# Substitutions in a minibinder against an HTH araC/xylS-type domain-containing protein

The target is an HTH araC/xylS-type domain-containing protein from Pseudomonadota.

Target sequence: MRHPPRERLGRHRHDEAFVALVLAGGYVEAGDTGRHHLRAGDVLAHRRWEYHLDEVAGSGAQVLILPLPTAWEAATHAVASDPDAVVRLAERDLHAALDLLTASLTELPIPASDWPDLLAARLRQDPDAPVASWARELGLHPGSLARGFRQVFGVTPAAYRLFQRTHRALGHIARGDAGLAAVAAQCRFADQAHMSRAIRRMTGLAPSQLRGTLSGGGDRPTG

Starting minibinder: MRDEWEFIGERTLLSGREVEVFRTEDSGTPFYIGRFLTQPDVYLVFINLPPDKPTPAPYRFRDDE

Folding the sequences together gives this model.
Amino acid sequence: MRHPPRERLGRHRHDEAFVALVLAGGYVEAGDTGRHHLRAGDVLAHRRWEYHLDEVAGSGAQVLILPLPTAWEAATHAVASDPDAVVRLAERDLHAALDLLTASLTELPIPASDWPDLLAARLRQDPDAPVASWARELGLHPGSLARGFRQVFGVTPAAYRLFQRTHRALGHIARGDAGLAAVAAQCRFADQAHMSRAIRRMTGLAPSQLRGTLSGGGDRPTG
Amino acid sequence: MRDEWEFIGERTLLSGREVEVFRTEDSGTPFYIGRFLTQPDVYLVFINLPPDKPTPAPYRFRDDE
């Protein structure tokens, strides 16, 4: 038996933060916040410069895209109780639509997952986690680990780790509470130049251009 | 990016709301993007939807196009 392959949108980034509310159909998104199985009513938050790939069912998907507010504290993946009300309000009052959406979310439990999801979660929780020892605990060959992880997330575990370190560095830079050399050391880059290259590759911007503008930070540090 | 999107016109959803419609694609997967004229920071995105299947109301385009 054979059915058409899923359509795959290769790993890409978005320069603006946004919330996706699925209105119809569905897709699977694997990215910097994990792998999310999305269907009508599901909500997924995206910060600036998060990378992901998407696998879209043959029936397609319809999605409402809203700007992510800077004060978004809801879960990354959640369910909206009344998507139609959010759409109707978004057409005429964006702030009211975001308020309604935020007030109506129910966080989804993270389901049991395959080993690539477990590794991605471990690297998000601790980008310094030793992948080789983790693979041994699960009975996985290190040589095939990169191939299997890449099949799901579109990058190797080493690249995924670097993305996680870089997102952490962006958070520190947005808060402005440490100098760039200190941030690079805290996030375990080889040096400040290594961190700056990773940031520029991810965002297109130098670290100095990013202070005070990153989502999720908000407050200015005291110095 | 909007500079890479092909503007194909304005359309009216079944809800009565007007959107600017753009066509684009990624890796051969077609997208249609509807941006609300009254709230341009909000988009509807249609990913690989079969053209012969109805979308749920009120998000469907009217058939006058």

All structures and changes in binding described here are computational predictions, not experimental observations.

## The pairing strand and its neighbors

Design 1 makes the binder substitutions V42D and L44E, and ranks far lower than the starting sequence, our first incumbent. Both positions lie on the binder's fourth strand, which pairs with a target strand. V42 originally rests against target L64, L66 and A90, and L44 against target L64. The variant yields no reliable bound structure, probably because burying carboxylates against nonpolar side chains strips them of water without compensation.

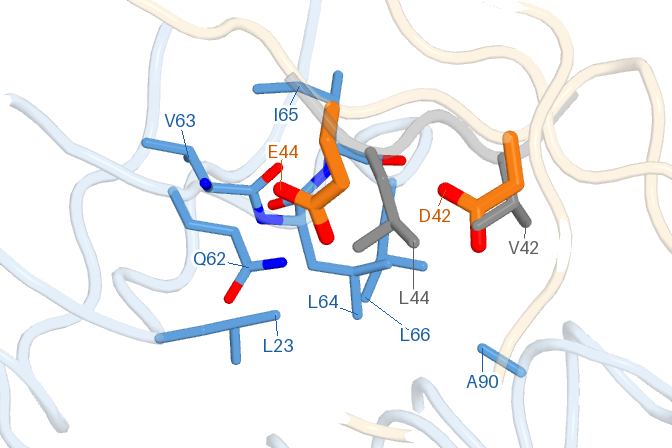
V42D and L44E are overlaid on the earlier pose near target L64, L66 and A90, with old side chains gray, new ones orange and target residues blue. Dashes in these pictures mark polar contacts in a single prediction; the text counts only contacts that most of the models share.

Design 2 combines F31M and N48Q, and ranks level with the incumbent, which stays. On the binder's third strand, M31 settles against target L9, which F31 only grazes. In a loop, the longer Q48 hydrogen-bonds to the backbone of target E7. These added contacts bring no evident advantage.

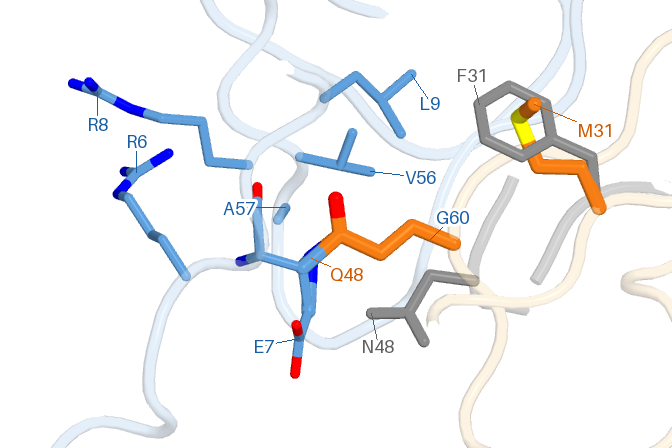
N48Q and F31M are shown near target E7, R8 and L9.

With F36K and P56D, design 3 is disfavored by the calculation. F36, on the third strand, lies against E91 of a target helix. K36 makes no lasting contact, although its charge might seem to suit glutamate. Binder position 56 stays off the target with either residue, so the lost aromatic packing is a plausible cause.

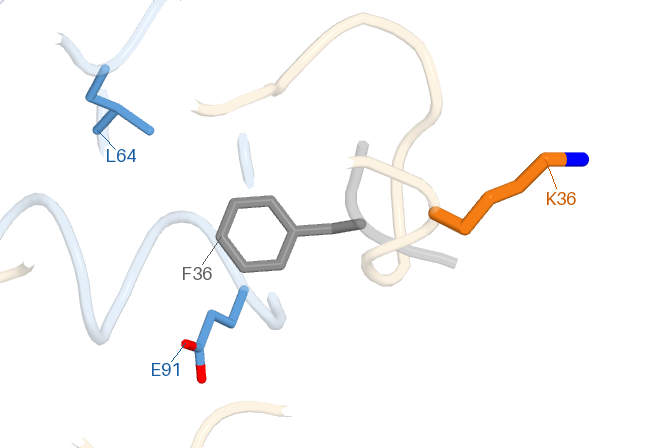
F36K is shown with target L64 and E91.

Design 4 carries F36M, I47T and Y59W. The score does not separate it from the incumbent, and it is set aside. M36 retains the contact with target E91. On the pairing strand, T47 still meets target V56 and adds a hydrogen bond to the backbone of target A61. The binder's loop residue 59 trades target L23 and V87 for L23, A24, P83 and D84. Each replacement preserves some packing, which may explain the tolerance.

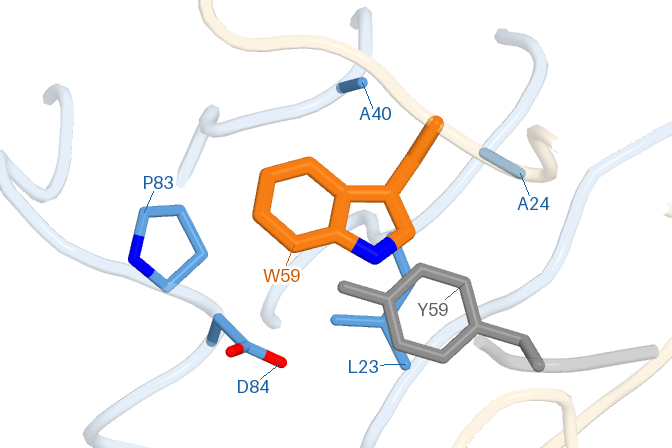
Y59W is shown near target L23, A24, P83 and D84, with the old binder overlaid on the new pose.

Y43A and N48D, in design 5, leave the ranking essentially unchanged and are not retained. A43 gives up the ring's contact with target I65 but keeps the main-chain hydrogen bond, which needs no particular side chain. D48 sits near the like charge of target E7, and binder R17 loses its salt bridge to target E91, with no clear net cost.

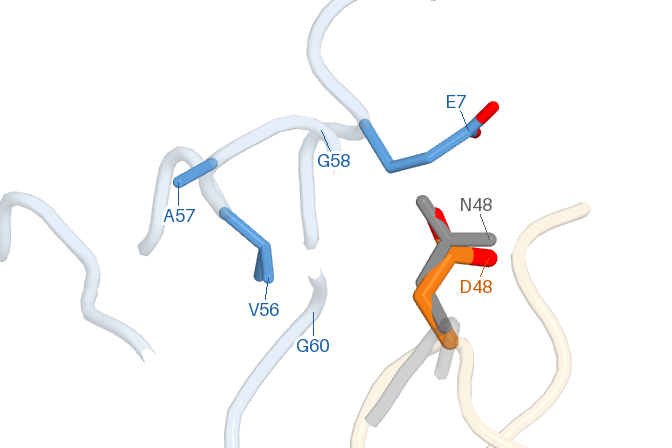
N48D is shown near target E7, V56 and A57.

## The helix face and the strand pairing

Design 6 pairs R17A with Y43A. It is superior by the score and becomes the incumbent. On the second strand, R17 forms a salt bridge with target E91 but also approaches the positive target R92. A17 still touches E91, while binder S15 gains a hydrogen bond to E91 and binder Q39 gains one to the R92 backbone. A43 again keeps its main-chain bond. Since Y43A also appears in the neutral design 5, relief of repulsion by R17A is an attractive explanation, though neither substitution is tested alone.

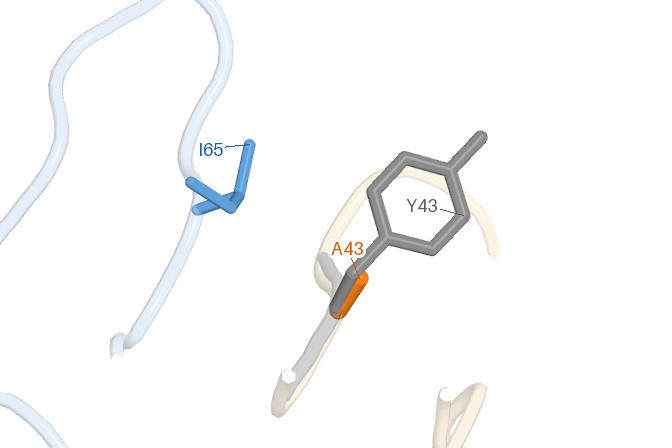
Y43A is shown beside target I65.

V42N and F61Y make design 7, which ranks far lower. Of the valine's partners, target L64, L66, A90 and L94, asparagine keeps only L94. The binder's loop residue Y61 newly reaches target P83, but the binder shifts and loses its main-chain bonds to target V63 and I65. As in design 1, a polar group at position 42 appears ill suited to these hydrophobic surroundings.

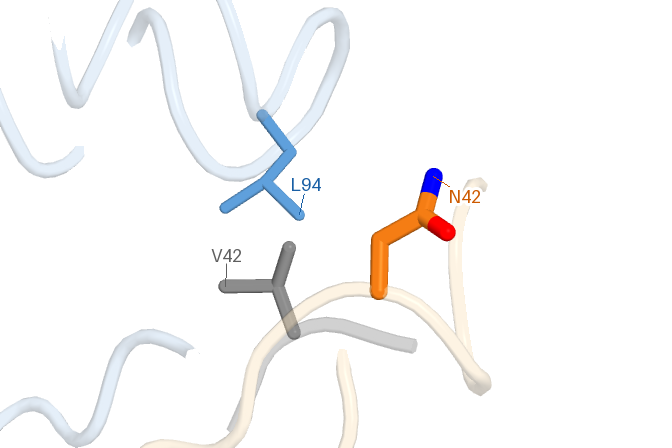
V42N is shown near target L94, with the old binder overlaid on the new pose.

Design 8, with F36I and Q39R, is strongly disfavored by the calculation. I36 hardly reaches target E91. In the adjoining loop, R39 lies against target E91 and L94 but loses the glutamine's hydrogen bond to the target R92 backbone. Either loss could matter, as could placing another positive charge near R92.

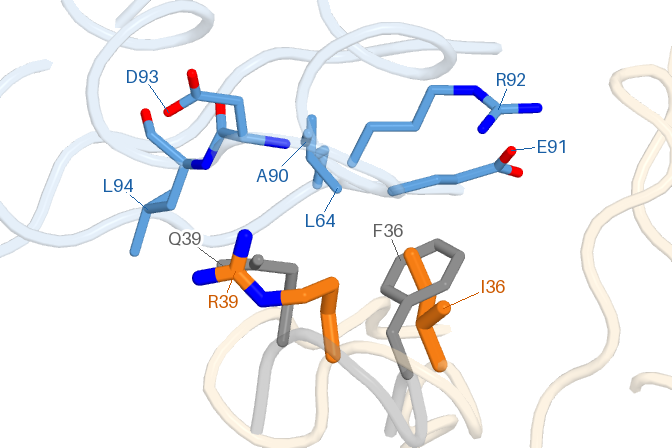
Q39R and F36I are shown near target E91, R92 and L94.

Design 9 introduces G34A and F46W and ranks higher, taking over as the incumbent. Binder position 34 has no persistent target contact before or after, while W46 on the pairing strand meets target Q62 just as F46 does. The contacts alone do not explain the gain. The larger indole may cover Q62 better, or alanine may steady the third strand, where glycine allows more flexibility.

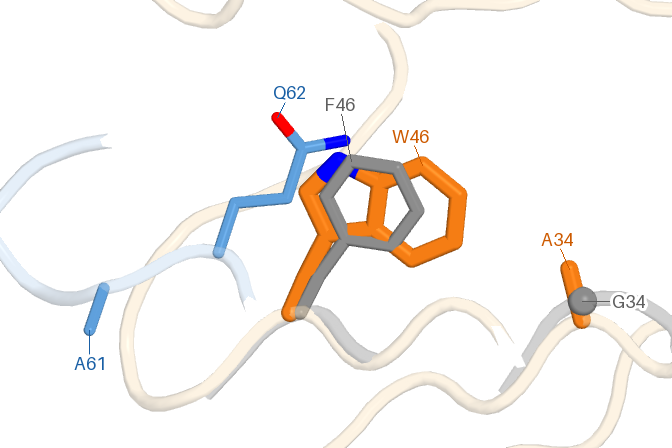
F46W and G34A are shown, with target A61 and Q62.

## The loops and the strands they adjoin

Design 10 combines A17L, D41A and Y59S, and is far inferior by the score. L17 and the loop residue A41 keep their predecessors' contacts with target E91 and P67, respectively. The conspicuous change is at binder position 59. The incumbent's tyrosine nestles against target L23, Q62 and V87 and hydrogen-bonds to target D84 and, through its backbone, to Q62. Serine keeps none of this, suggesting that a large ring is needed to span the site.

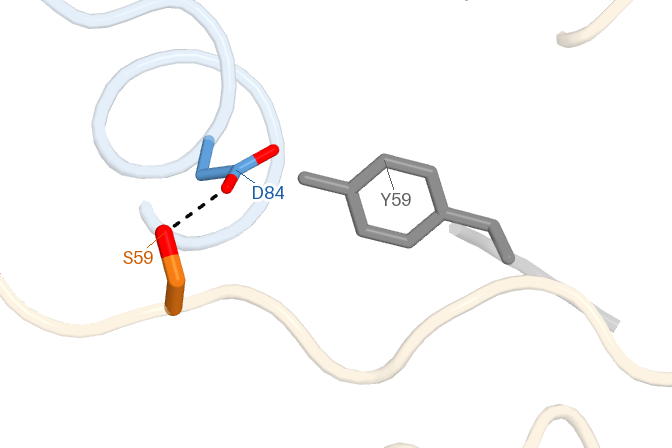
Y59S is shown near target D84, with the old binder overlaid on the new pose.

The calculation has no real preference between design 11, carrying R35I and L49V, and the incumbent, which remains. Neither residue at binder position 35 engages the target. The shorter V49, just beyond the pairing strand, only brushes target A61, where leucine makes firmer contact. That contact seems to contribute little.

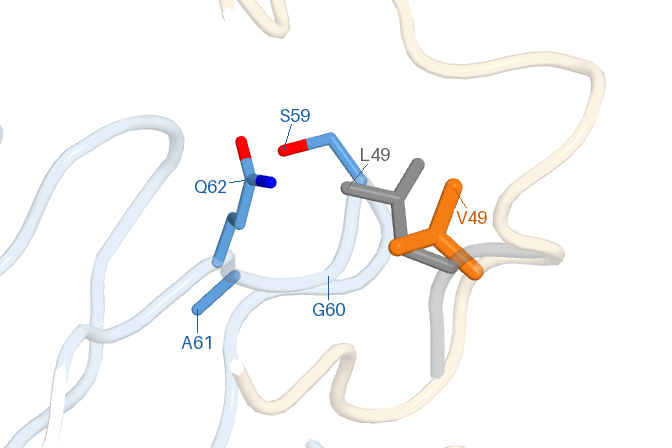
L49V is shown near target S59, G60 and A61.

Design 12 makes A43S and I47V and ranks about the same, so neither is kept. S43 preserves the main-chain bond to target I65, and V47 preserves both the bond to target A61 and the packing against target V56. Modest side-chain changes appear acceptable here while the strands stay paired.

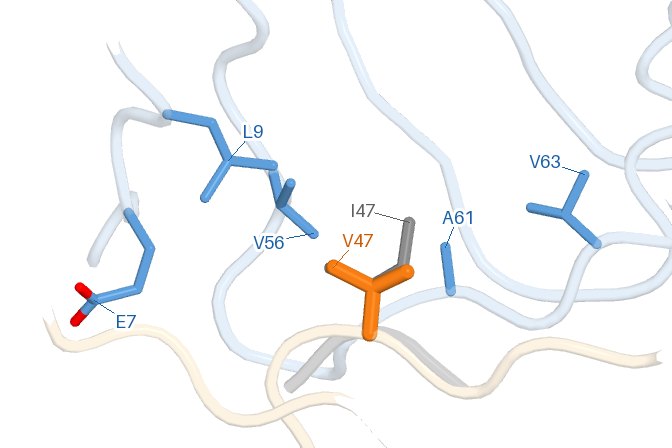
I47V is shown with target V56, A61 and V63.

With A17K and W46H, design 13 ranks lower. K17 touches target E91 without forming a salt bridge, and binder Q39 loses a hydrogen bond to the target L94 backbone. H46 adds a hydrogen bond to target Q62 but offers a smaller ring. Reduced ring surface, renewed positive charge near target R92, or both may outweigh the new bond.

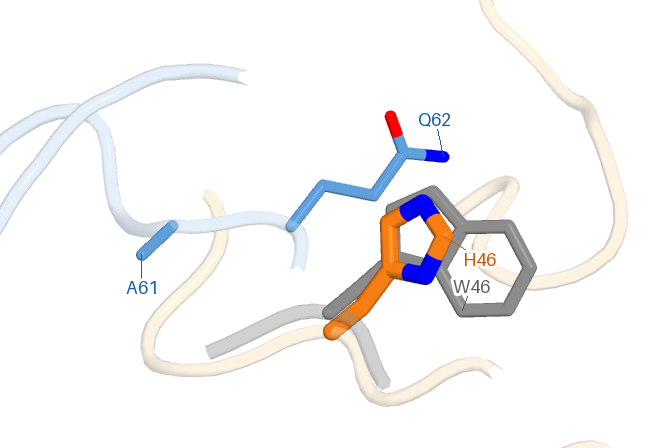
W46H is shown with target A61 and Q62.

Design 14 brings together A43Y, L49M and P56A. The calculation favors it, making it the incumbent. The restored Y43 shows only the existing main-chain bond to target I65. The flexible M49 extends its contact from target A61 to G60 as well. A56 remains off the target, although nearby binder Y59 gains packing against target D84. Removing proline may let this loop settle, but the credit cannot be divided among the three substitutions.

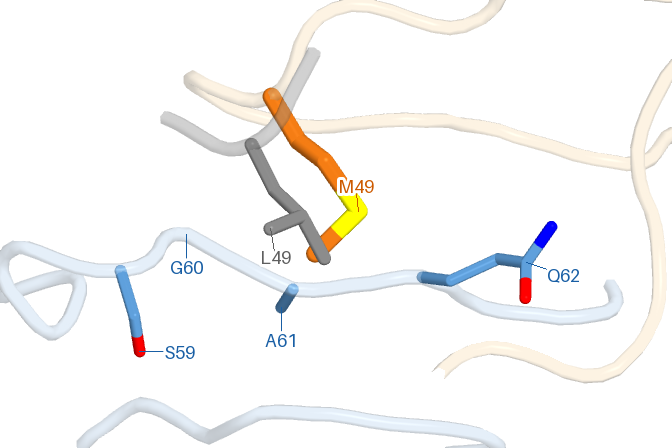
L49M is shown near target G60 and A61.

L13H, D26T and A57L give design 15, which is inferior by the score. H13, on the first strand, still only skims target E91, and T26, on the second, still meets target L9. In the loop, L57 leaves the alanine's partner, target Q62, for target D84 and V87. Binder Y59 meanwhile loses both hydrogen bonds and its contact with target L23, suggesting that leucine crowds the tyrosine's site.

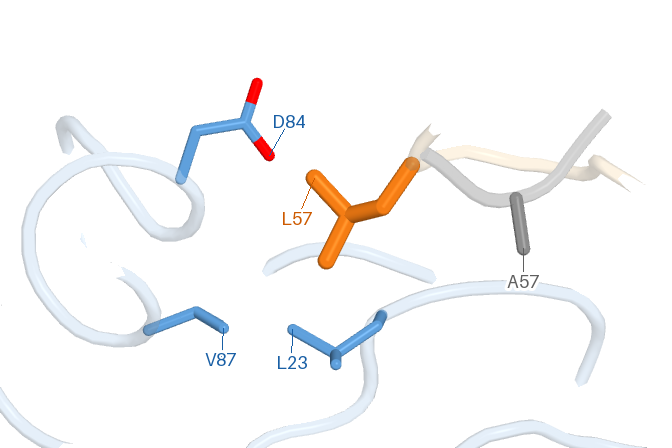
A57L is shown near target L23, D84 and V87, with the old binder overlaid on the new pose.

Design 16, with A17H and Y59F, ranks lower than the incumbent. H17 gains a hydrogen bond to target E91, but binder Q39 loses its packing against target R92 and D93. F59 retains target L23 and V87 while losing the bonds to Q62 and D84. The missing hydroxyl may matter, although W59 is tolerated in design 4, before tyrosine has formed these bonds.

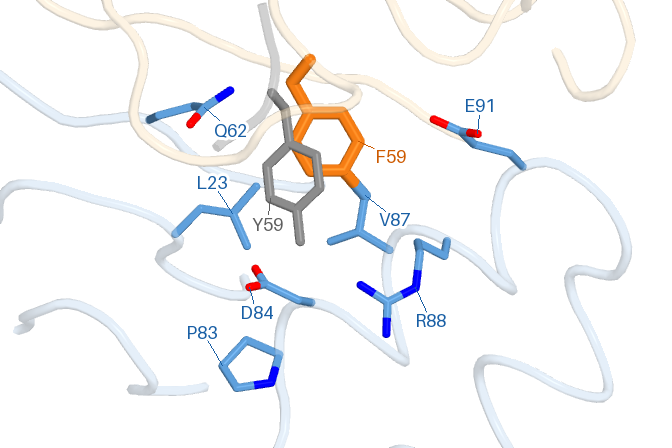
Y59F is shown with target L23, Q62, D84 and V87.

## What the target wants from a binder

Design 14 is the best overall. It carries R17A, G34A, F46W, L49M and P56A, ranks far higher than the starting sequence, and has a confidently predicted interface.

Its sequence: MRDEWEFIGERTLLSGAEVEVFRTEDSGTPFYIARFLTQPDVYLVWINMPPDKPTAAPYRFRDDE

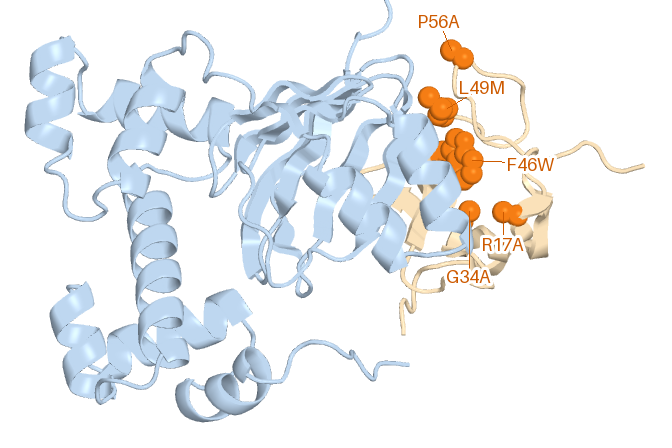
The whole complex is shown with the target pale blue, the binder pale orange and the side chains that differ from the start as orange spheres.

The predictions favor a binder strand whose residues 43, 45 and 47 pair through the main chain with target I65, V63 and A61. Side chains at 43 and 47 can vary, but V42 and L44 are best kept hydrophobic for the surface around target L64, L66 and L94. A large aromatic residue at 46 suits target Q62, and methionine at 49 suits target G60 and A61.

At target E91 and R92, the preferred binder has alanine at 17, phenylalanine or perhaps methionine at 36, and Q39 bonding to the target backbone. It also places Y59 between target L23, V87 and D84, with a small residue at 57 leaving room.

The calculations argue against polar residues at 42, new positive charges at 17, 36 or 39, and loss of the ring at 59. These preferences are inferred from substitutions made in groups, and an added contact is a poor guide when established ones are lost alongside it.